# Mutating a minibinder against a ParB/Sulfiredoxin domain protein

The target was a ParB/Sulfiredoxin domain-containing protein from Actinomycetota, and the starting design was a three-helix, 63-residue minibinder.

Target: MDDQGRFGLETALAAAERDELAVWVGDFLASAGSDNEVLGAALAQRPHWWVGPLELELSDLERLAGPEDDALCAVDDEEWEDDIDSMEDSLGDGWAPPPLLVQYDGGRLLLQDGNHRYEAMVRAGERRGWGIVYFDVEADRDRFVADHGVSGHVPTNG

Starting design: MISIDEAKKIAKEYLEKVGEKKSKDVESFFAYVLTFLREVNTLEELEELIKEAYEATKEQLEK

Structure prediction before any mutation:
């Protein structure tokens, strides 16, 4: 099974049902689909609390870096645009991508993985996208759940 | 406690000084810094974290 079949919305939802979201995220970050094993290793060094997958307003998410940071963009503009175009086409064909990985901190939602998927969703005109939110403090997770009407389990409306 | 915005600014300045690379690993670099930022209380600790984040991610930048 290729990484696209192992890592998508449906498998993330299944992992959440089994209380295995943290494991799923670690495996995804190490996979070819994300190729972000450094982040996965960093997350494993500390306890975290998890909510999702759930639909998030894309405009609420803050990107850490992107093409607008020309001096810091990790890929050239052509490669970036090609990747985005490819993902946009896949979304149009009904692709259910892996949820965005989002860190909650002080009321802010920080996009930690999925910068290309995020851009493709925005260009496709989507207002909301699926994300997994993690918290460095349990009280913040509990407050988030109370504020957003979620139980810390995967919403059934997917 | 150092704010996310201040930490990003200082991390960006560090990356520009050391000859930044354009890759998804710049995203990984910032994510690493923010993963541990809550534990940082001084500017010296932040600079050490940023250096650690750069060393952790630079191998990916070279691929």
């Amino acid at each position: 099974m290729d990484d696209q079949g192992r890592f998508g919305l449906e498998t993330a939802l299944a992992a959440a049902e089994r209380d295995e979201l943290a494991v799923w995220v670690g495996d995804f970050l190490a996979s070819a689909g994300s190729d972000n094993e450094v982040l996965g290793a960093a997350l494993a060094q500390r306890p975290h609390w998890w909510v999702g997958p759930l639909e998030l307003e894309l405009s609420d998410l803050e990107r850490l870096a992107g093409p607008e940071d020309d001096a810091l963009c990790a890929v050239d503009d052509e490669e970036w645009e090609d990747d985005i175009d490819s993902m946009e086409d896949s979304l149009g064909d009904g692709w259910a991508p892996p949820p965005l990985l989002v860190q909650y901190d002080g009321g802010r939602l920080l996009l930690q993985d999925g910068n290309h998927r995020y851009e493709a969703m925005v260009r496709a005109g989507e207002r909301r996208g699926w994300g997994i939110v993690y918290f460095d403090v349990e009280a913040d997770r509990d407050r988030f759940v109370a504020d957003h009407g979620v139980s810390g389990h995967v919403p059934t409306n997917g | 406690m150092i704010s996310i915005d201040e930490a990003k600014k200082i991390a960006k300045e560090y990356l520009e000084k050391v000859g930044e690379k354009k890759s998804k690993d710049v995203e990984s670099f910032f994510a690493y810094v923010l993963t541990f930022l809550r534990e940082v209380n001084t500017l010296e600790e932040l600079e050490e974290l940023i250096k650690e984040a750069y060393e952790a991610t630079k191998e990916q930048l070279e691929k």

The binder's second helix made most of the contacts, lying along the target helix bearing Val38, Ala42 and Arg46. Its first helix reached the target's Leu72, Asp105 and Arg108, and its third met the target's Val38.

All structures and effects here come from a predictive model, and real binding may differ. Each step was compared with the parent, the best design up to that point.

## 1. E39L

The binder's Glu39 formed a salt bridge with the target's Arg46. Predicted binding was reduced, and the model could not place the variant reliably. Leucine cannot pair with arginine's charge, which probably explains the loss.

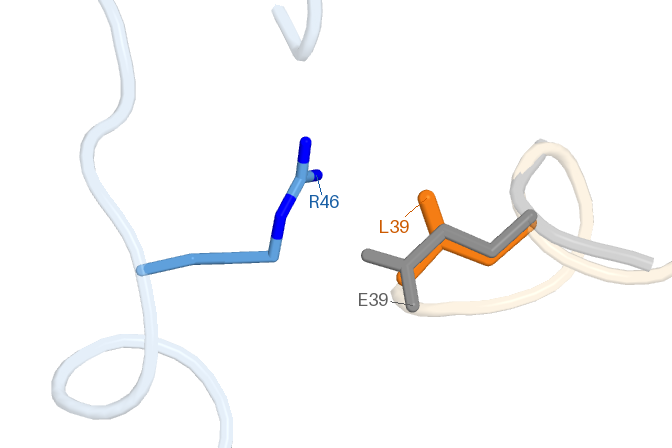
E39L beside the target's Arg46, with the old side chain gray, the new one orange and target residues blue. Throughout, dashed lines are the polar contacts of just the one model drawn; the description keeps to bonds found in a majority of the models.

## 2. R38H

The binder's Arg38 made salt bridges with the target's Asp105 and Asp140 and touched Asp136 and Val137. Histidine left predicted binding essentially unchanged. It hydrogen-bonded to the target's Asp136, and the binder's Thr35 to the target's Gln112, perhaps offsetting the lost bridges.

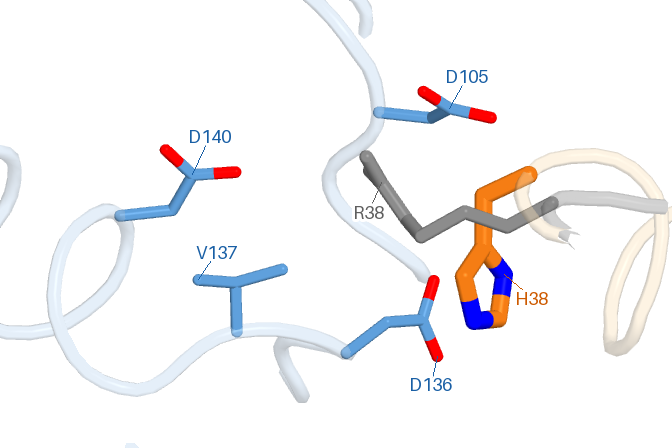
R38H with the target's Asp105, Asp136, Val137 and Asp140.

## 3. R38E

The same binder arginine, paired with the target's Asp105 and Asp140, became glutamate. This reduced predicted binding and left the pose uncertain. The acidic patch had accepted histidine but probably repelled a negative charge.

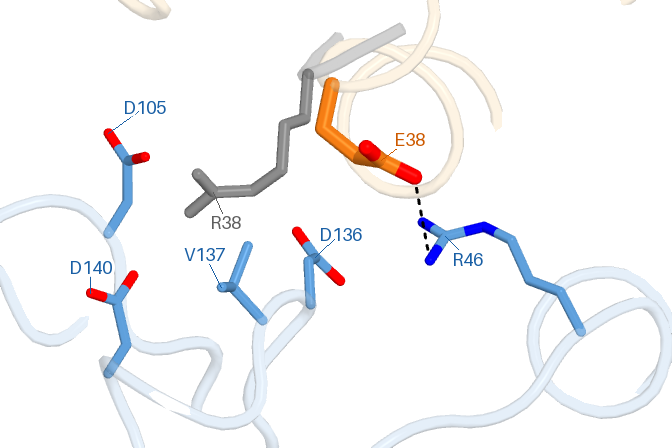
R38E with the target's Asp105, Asp136 and Asp140.

## 4. T35W+F36Y

The binder's Thr35 and Phe36 both rested on the target's Ala42, and Phe36 also reached Gln45 and Arg46. Predicted binding was greatly reduced. No dependable pose emerged. Crowding against the target helix is plausible, but this step could not separate the mutations.

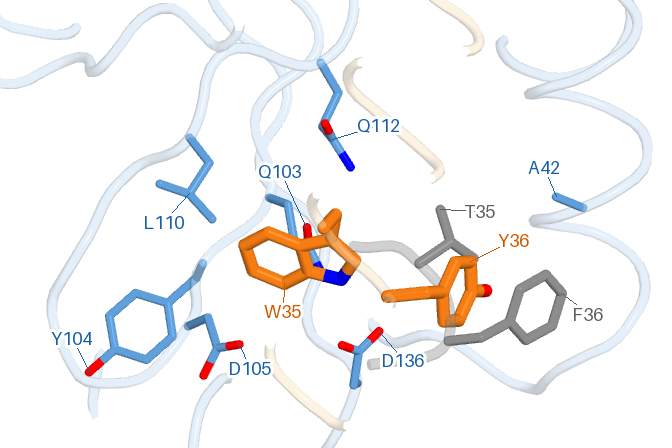
T35W+F36Y overlaid on the parent's pose, near the target's Ala42, Gln103 and Gln112.

## 5. E39D

Here the binder's Glu39, partner of the target's Arg46, was shortened by one carbon. Although the charge remained, predicted binding was reduced, with no trustworthy placement. Together with the leucine result, this suggests the bridge needs both charge and reach.

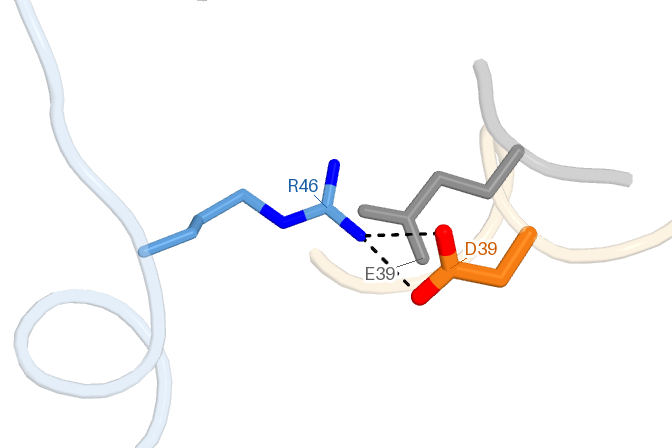
E39D beside the target's Arg46.

## 6. F36Y

The binder's Phe36, against the target's Ala42, Gln45 and Arg46, gained a hydroxyl. Predicted binding was reduced and the docking became uncertain, possibly because the longer side chain fitted poorly. The loss was smaller than in step 4, suggesting that tryptophan had added harm there.

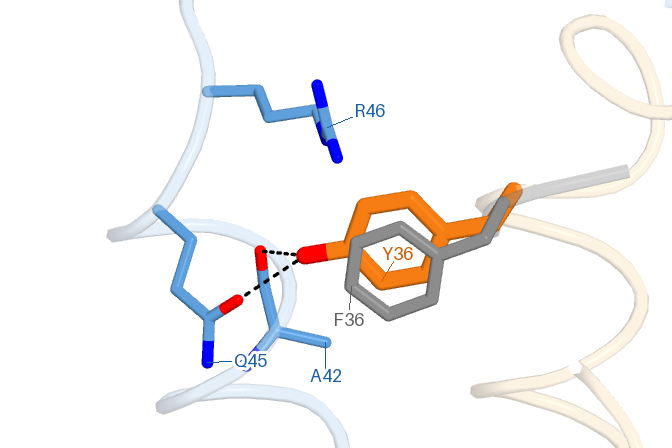
F36Y with the target's Ala42, Gln45 and Arg46.

## 7. F36K+T57V

The binder's Phe36 lay near the target's Arg46, while Thr57, in the third helix, touched the target's Val38. The result was a large reduction in predicted binding. The model found no convincing arrangement. Lysine may have been repelled by Arg46, though neither mutation was tested alone.

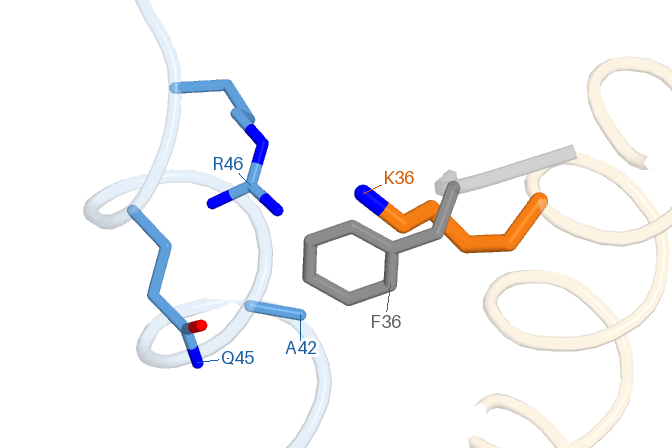
F36K overlaid on the parent's pose, with the target's Ala42, Gln45 and Arg46.

## 8. V26N

The binder's Val26 made a hydrophobic contact with the target's Leu72. With asparagine, predicted binding was about unchanged, so the parent stayed. Asn26 only grazed the target's Ala74, but new hydrogen bonds from the binder's Ala31 backbone and Thr35 to the target's Gln112 and Tyr134, respectively, may have compensated.

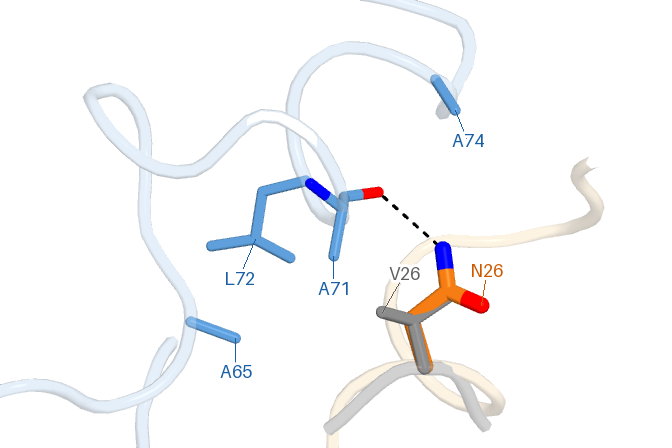
V26N with the target's Ala65, Leu72 and Ala74.

## 9. T35I

The binder's Thr35 sat against the target's Ala42. Predicted binding showed no real change. Isoleucine kept that contact and reached the target's Leu43, while the binder's Lys24 and Arg38 lost some packing. The site apparently accepts a modest branched side chain, polar or not.

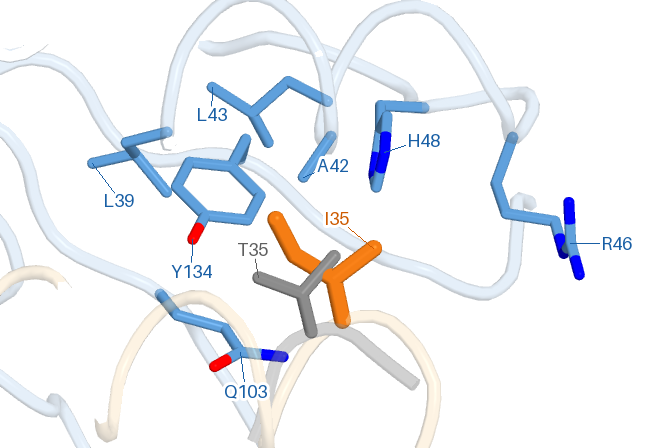
T35I with the target's Leu39, Ala42, Leu43 and Tyr134.

## 10. E20Y+K21A

In the binder's first loop, Glu20 had no stable target contact and Lys21 brushed the target's Cys73 and Ala74. The pair left predicted binding unchanged. Tyr20 skimmed the target's Leu72 and Ala21 held no lasting contact, so little seems to have been gained or lost. The starting design remained the parent.

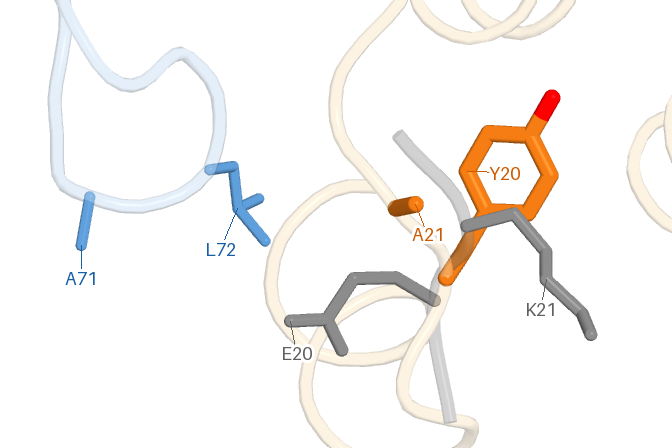
E20Y+K21A near the target's Ala71 and Leu72.

## 11. F36N+A56L

The binder's Phe36 covered the target's Ala42, Gln45 and Arg46, and Ala56 only just reached the target's Val38. Predicted binding was greatly improved, and this became the parent.

The binder's Asn36 hydrogen-bonded to the target's Gln45 and Arg46, and Leu56 settled against the target's Val38. The binder's Tyr32 also gained a hydrogen bond to that glutamine, and Glu27 one to the target's Asn115 backbone. A small neutral amide plausibly suits this polar edge better than a ring or a positive charge, while leucine buries hydrophobic surface. Neither mutation can be credited alone.

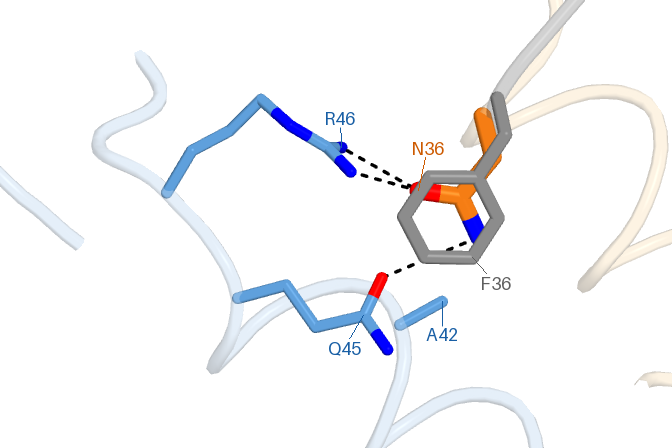
F36N with the target's Ala42, Gln45 and Arg46.

## 12. E27G+Y32F

The binder's Glu27 touched the target's Gln112 and hydrogen-bonded to the backbone of Gly114 and Asn115, despite lying near acidic Asp113. The binder's Tyr32 contacted the target's Val38, Ala41 and Ala42 and hydrogen-bonded to Gln45. Changing both reduced predicted binding.

Gly27 made only glancing contacts, and Phe32 still touched the target's Val38 and Ala42 but lacked the hydroxyl. The lost hydrogen bonds at either position could be responsible, and glycine may also have loosened the helix.

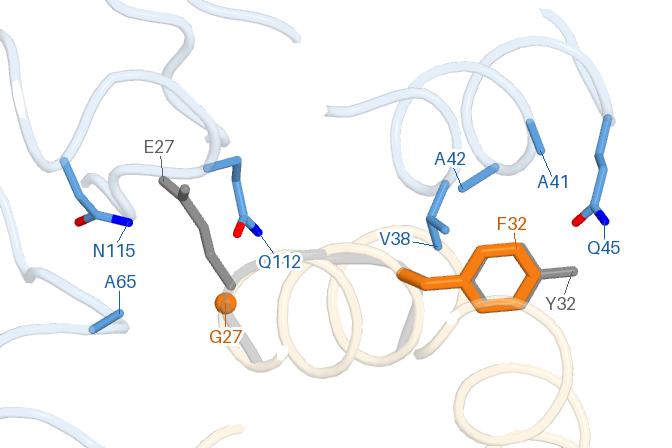
E27G+Y32F with the target's Val38, Gln45, Gln112 and Asn115.

## 13. E20L

The binder's loop residue Glu20 had no persistent contact with the target. Leucine improved predicted binding and was carried forward. It made no steady contact either, but the binder's Val26 now met the target's Ala65 and Val75, and Glu27 gained a hydrogen bond to the target's Asn115. The effect looks indirect, perhaps from a shifted loop or less negative charge facing an acidic target.

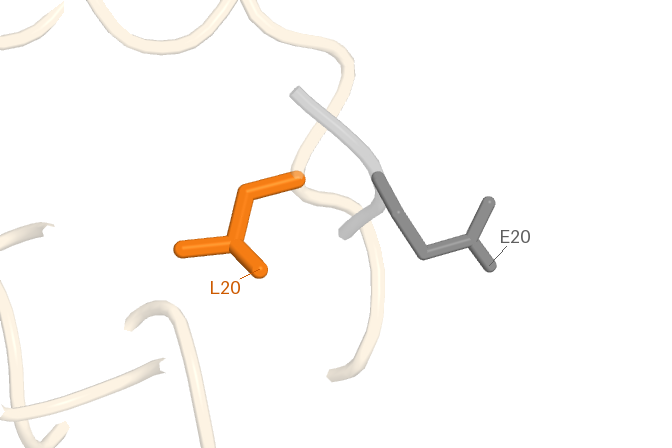
E20L, with no target residue close enough to draw.

## 14. D25A

The binder's Asp25, early in the second helix, also lacked a stable target contact. Predicted binding improved, making this the new parent. Ala25 stayed clear of the target, and the only gain was between the binder's Thr57 and the target's Val38. That explains little, though alanine favors helices and the mutation removed another negative charge.

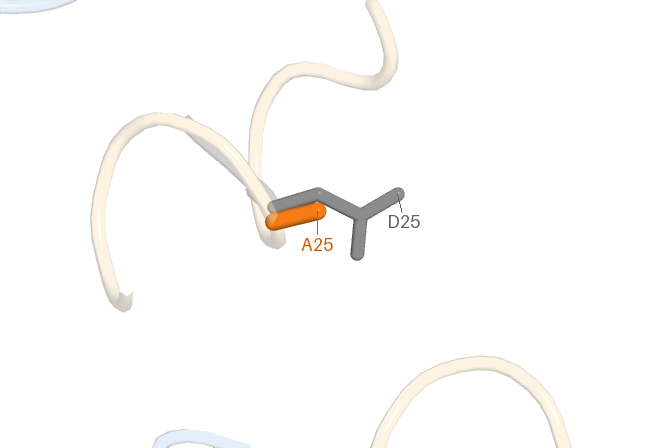
D25A, with no target residue near enough to show.

## 15. K21S

In this parent, the binder's Lys21 leaned on the target's Asp76, and their backbones shared a hydrogen bond. Predicted binding was effectively unchanged, and lysine was kept. Ser21 lightly touched the target's Val75, Asp76 and Asp77, while a new hydrogen bond from the binder's Ser23 to Asp77 may have balanced the loss.

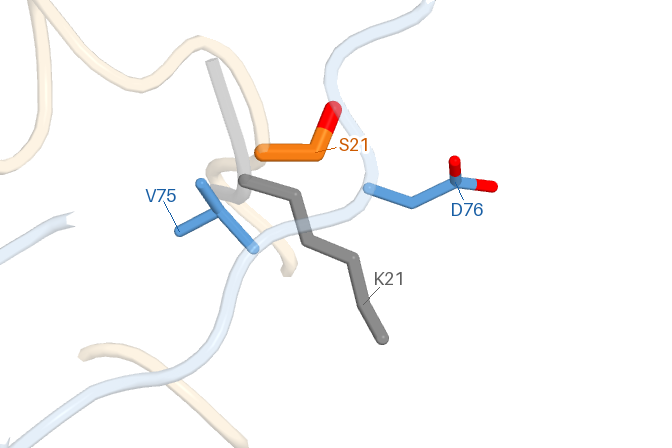
K21S with the target's Val75 and Asp76.

## 16. S28Q+F30V

The binder's Ser28 hydrogen-bonded to the target's Asn36 and touched Val38, while the binder's Phe30 lay on the target's Leu64, Leu72 and Cys73. Together the mutations reduced predicted binding.

Gln28 hydrogen-bonded to the target's Glu37 and Val38 backbone instead, and Val30 no longer reached Cys73. The binder's Lys12 and Lys21 also lost hydrogen bonds to the target backbone. Either a longer residue at 28 or poorer hydrophobic filling at 30 could have shifted the binder.

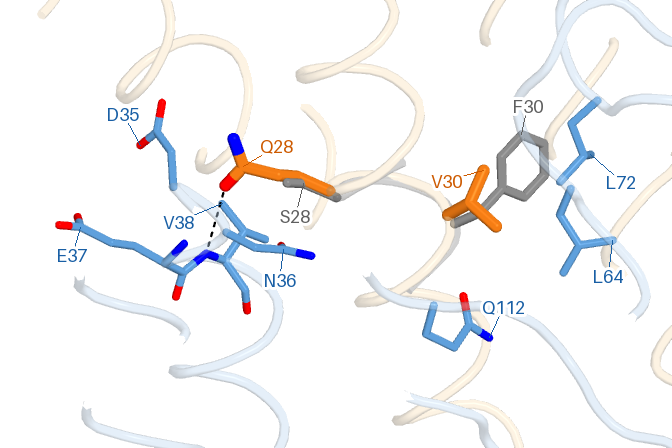
S28Q+F30V with the target's Asn36, Val38, Leu64 and Leu72.

## 17. A31Y

The binder's Ala31 nestled against the target's Leu39 and Gln112. With tyrosine, predicted binding was sharply reduced. The ring added contacts with the target's Asn36 and Leu64 and a hydrogen bond to Asn115, but the binder's Lys8, Lys12 and Lys21 lost contacts elsewhere. It probably acted as a wedge, costing more across the interface than it gained locally.

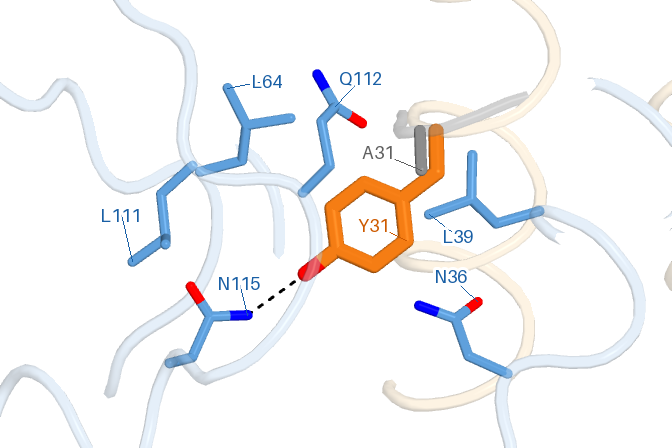
A31Y with the target's Leu39, Leu64, Gln112 and Asn115.

## The resulting design

The best design came from step 14 and carried E20L+D25A+F36N+A56L. Its predicted binding was greatly improved over the start, and its interface was modelled with confidence.

Final design: MISIDEAKKIAKEYLEKVGLKKSKAVESFFAYVLTNLREVNTLEELEELIKEAYELTKEQLEK

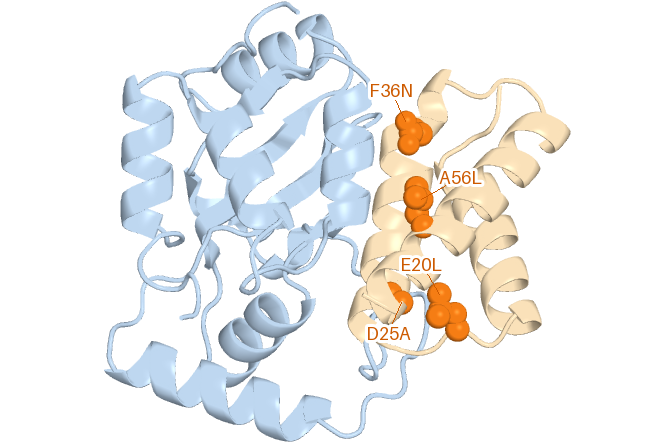
The final complex, with the target pale blue, the binder pale orange and the mutated side chains as orange spheres.

## What this target wants

The predictions favor a binder whose second helix carries the interface. At the target's Gln45 and Arg46, they favor glutamate at binder position 39, for charge and reach, with neutral hydrogen-bonding residues such as Asn36 and Tyr32 nearby. The target's Asp105 and Asp140 patch accepts arginine or histidine at binder position 38.

The best model covers the target's Val38 with binder Leu56, and its Leu64 and Leu72 with binder Phe30, while binder Glu27 bonds to the backbone around the target's Asn115. These preferences, like those at 32 and 36, rest partly or wholly on paired mutations. Binder position 31 appears to need a small residue, and 35 takes threonine or isoleucine. Away from direct contact, the predictions favor leucine at 20 and alanine at 25 over acids.

They disfavor an acid at binder position 38, leucine or aspartate at 39, tyrosine at 31 or 36, and probably tryptophan at 35 and lysine at 36.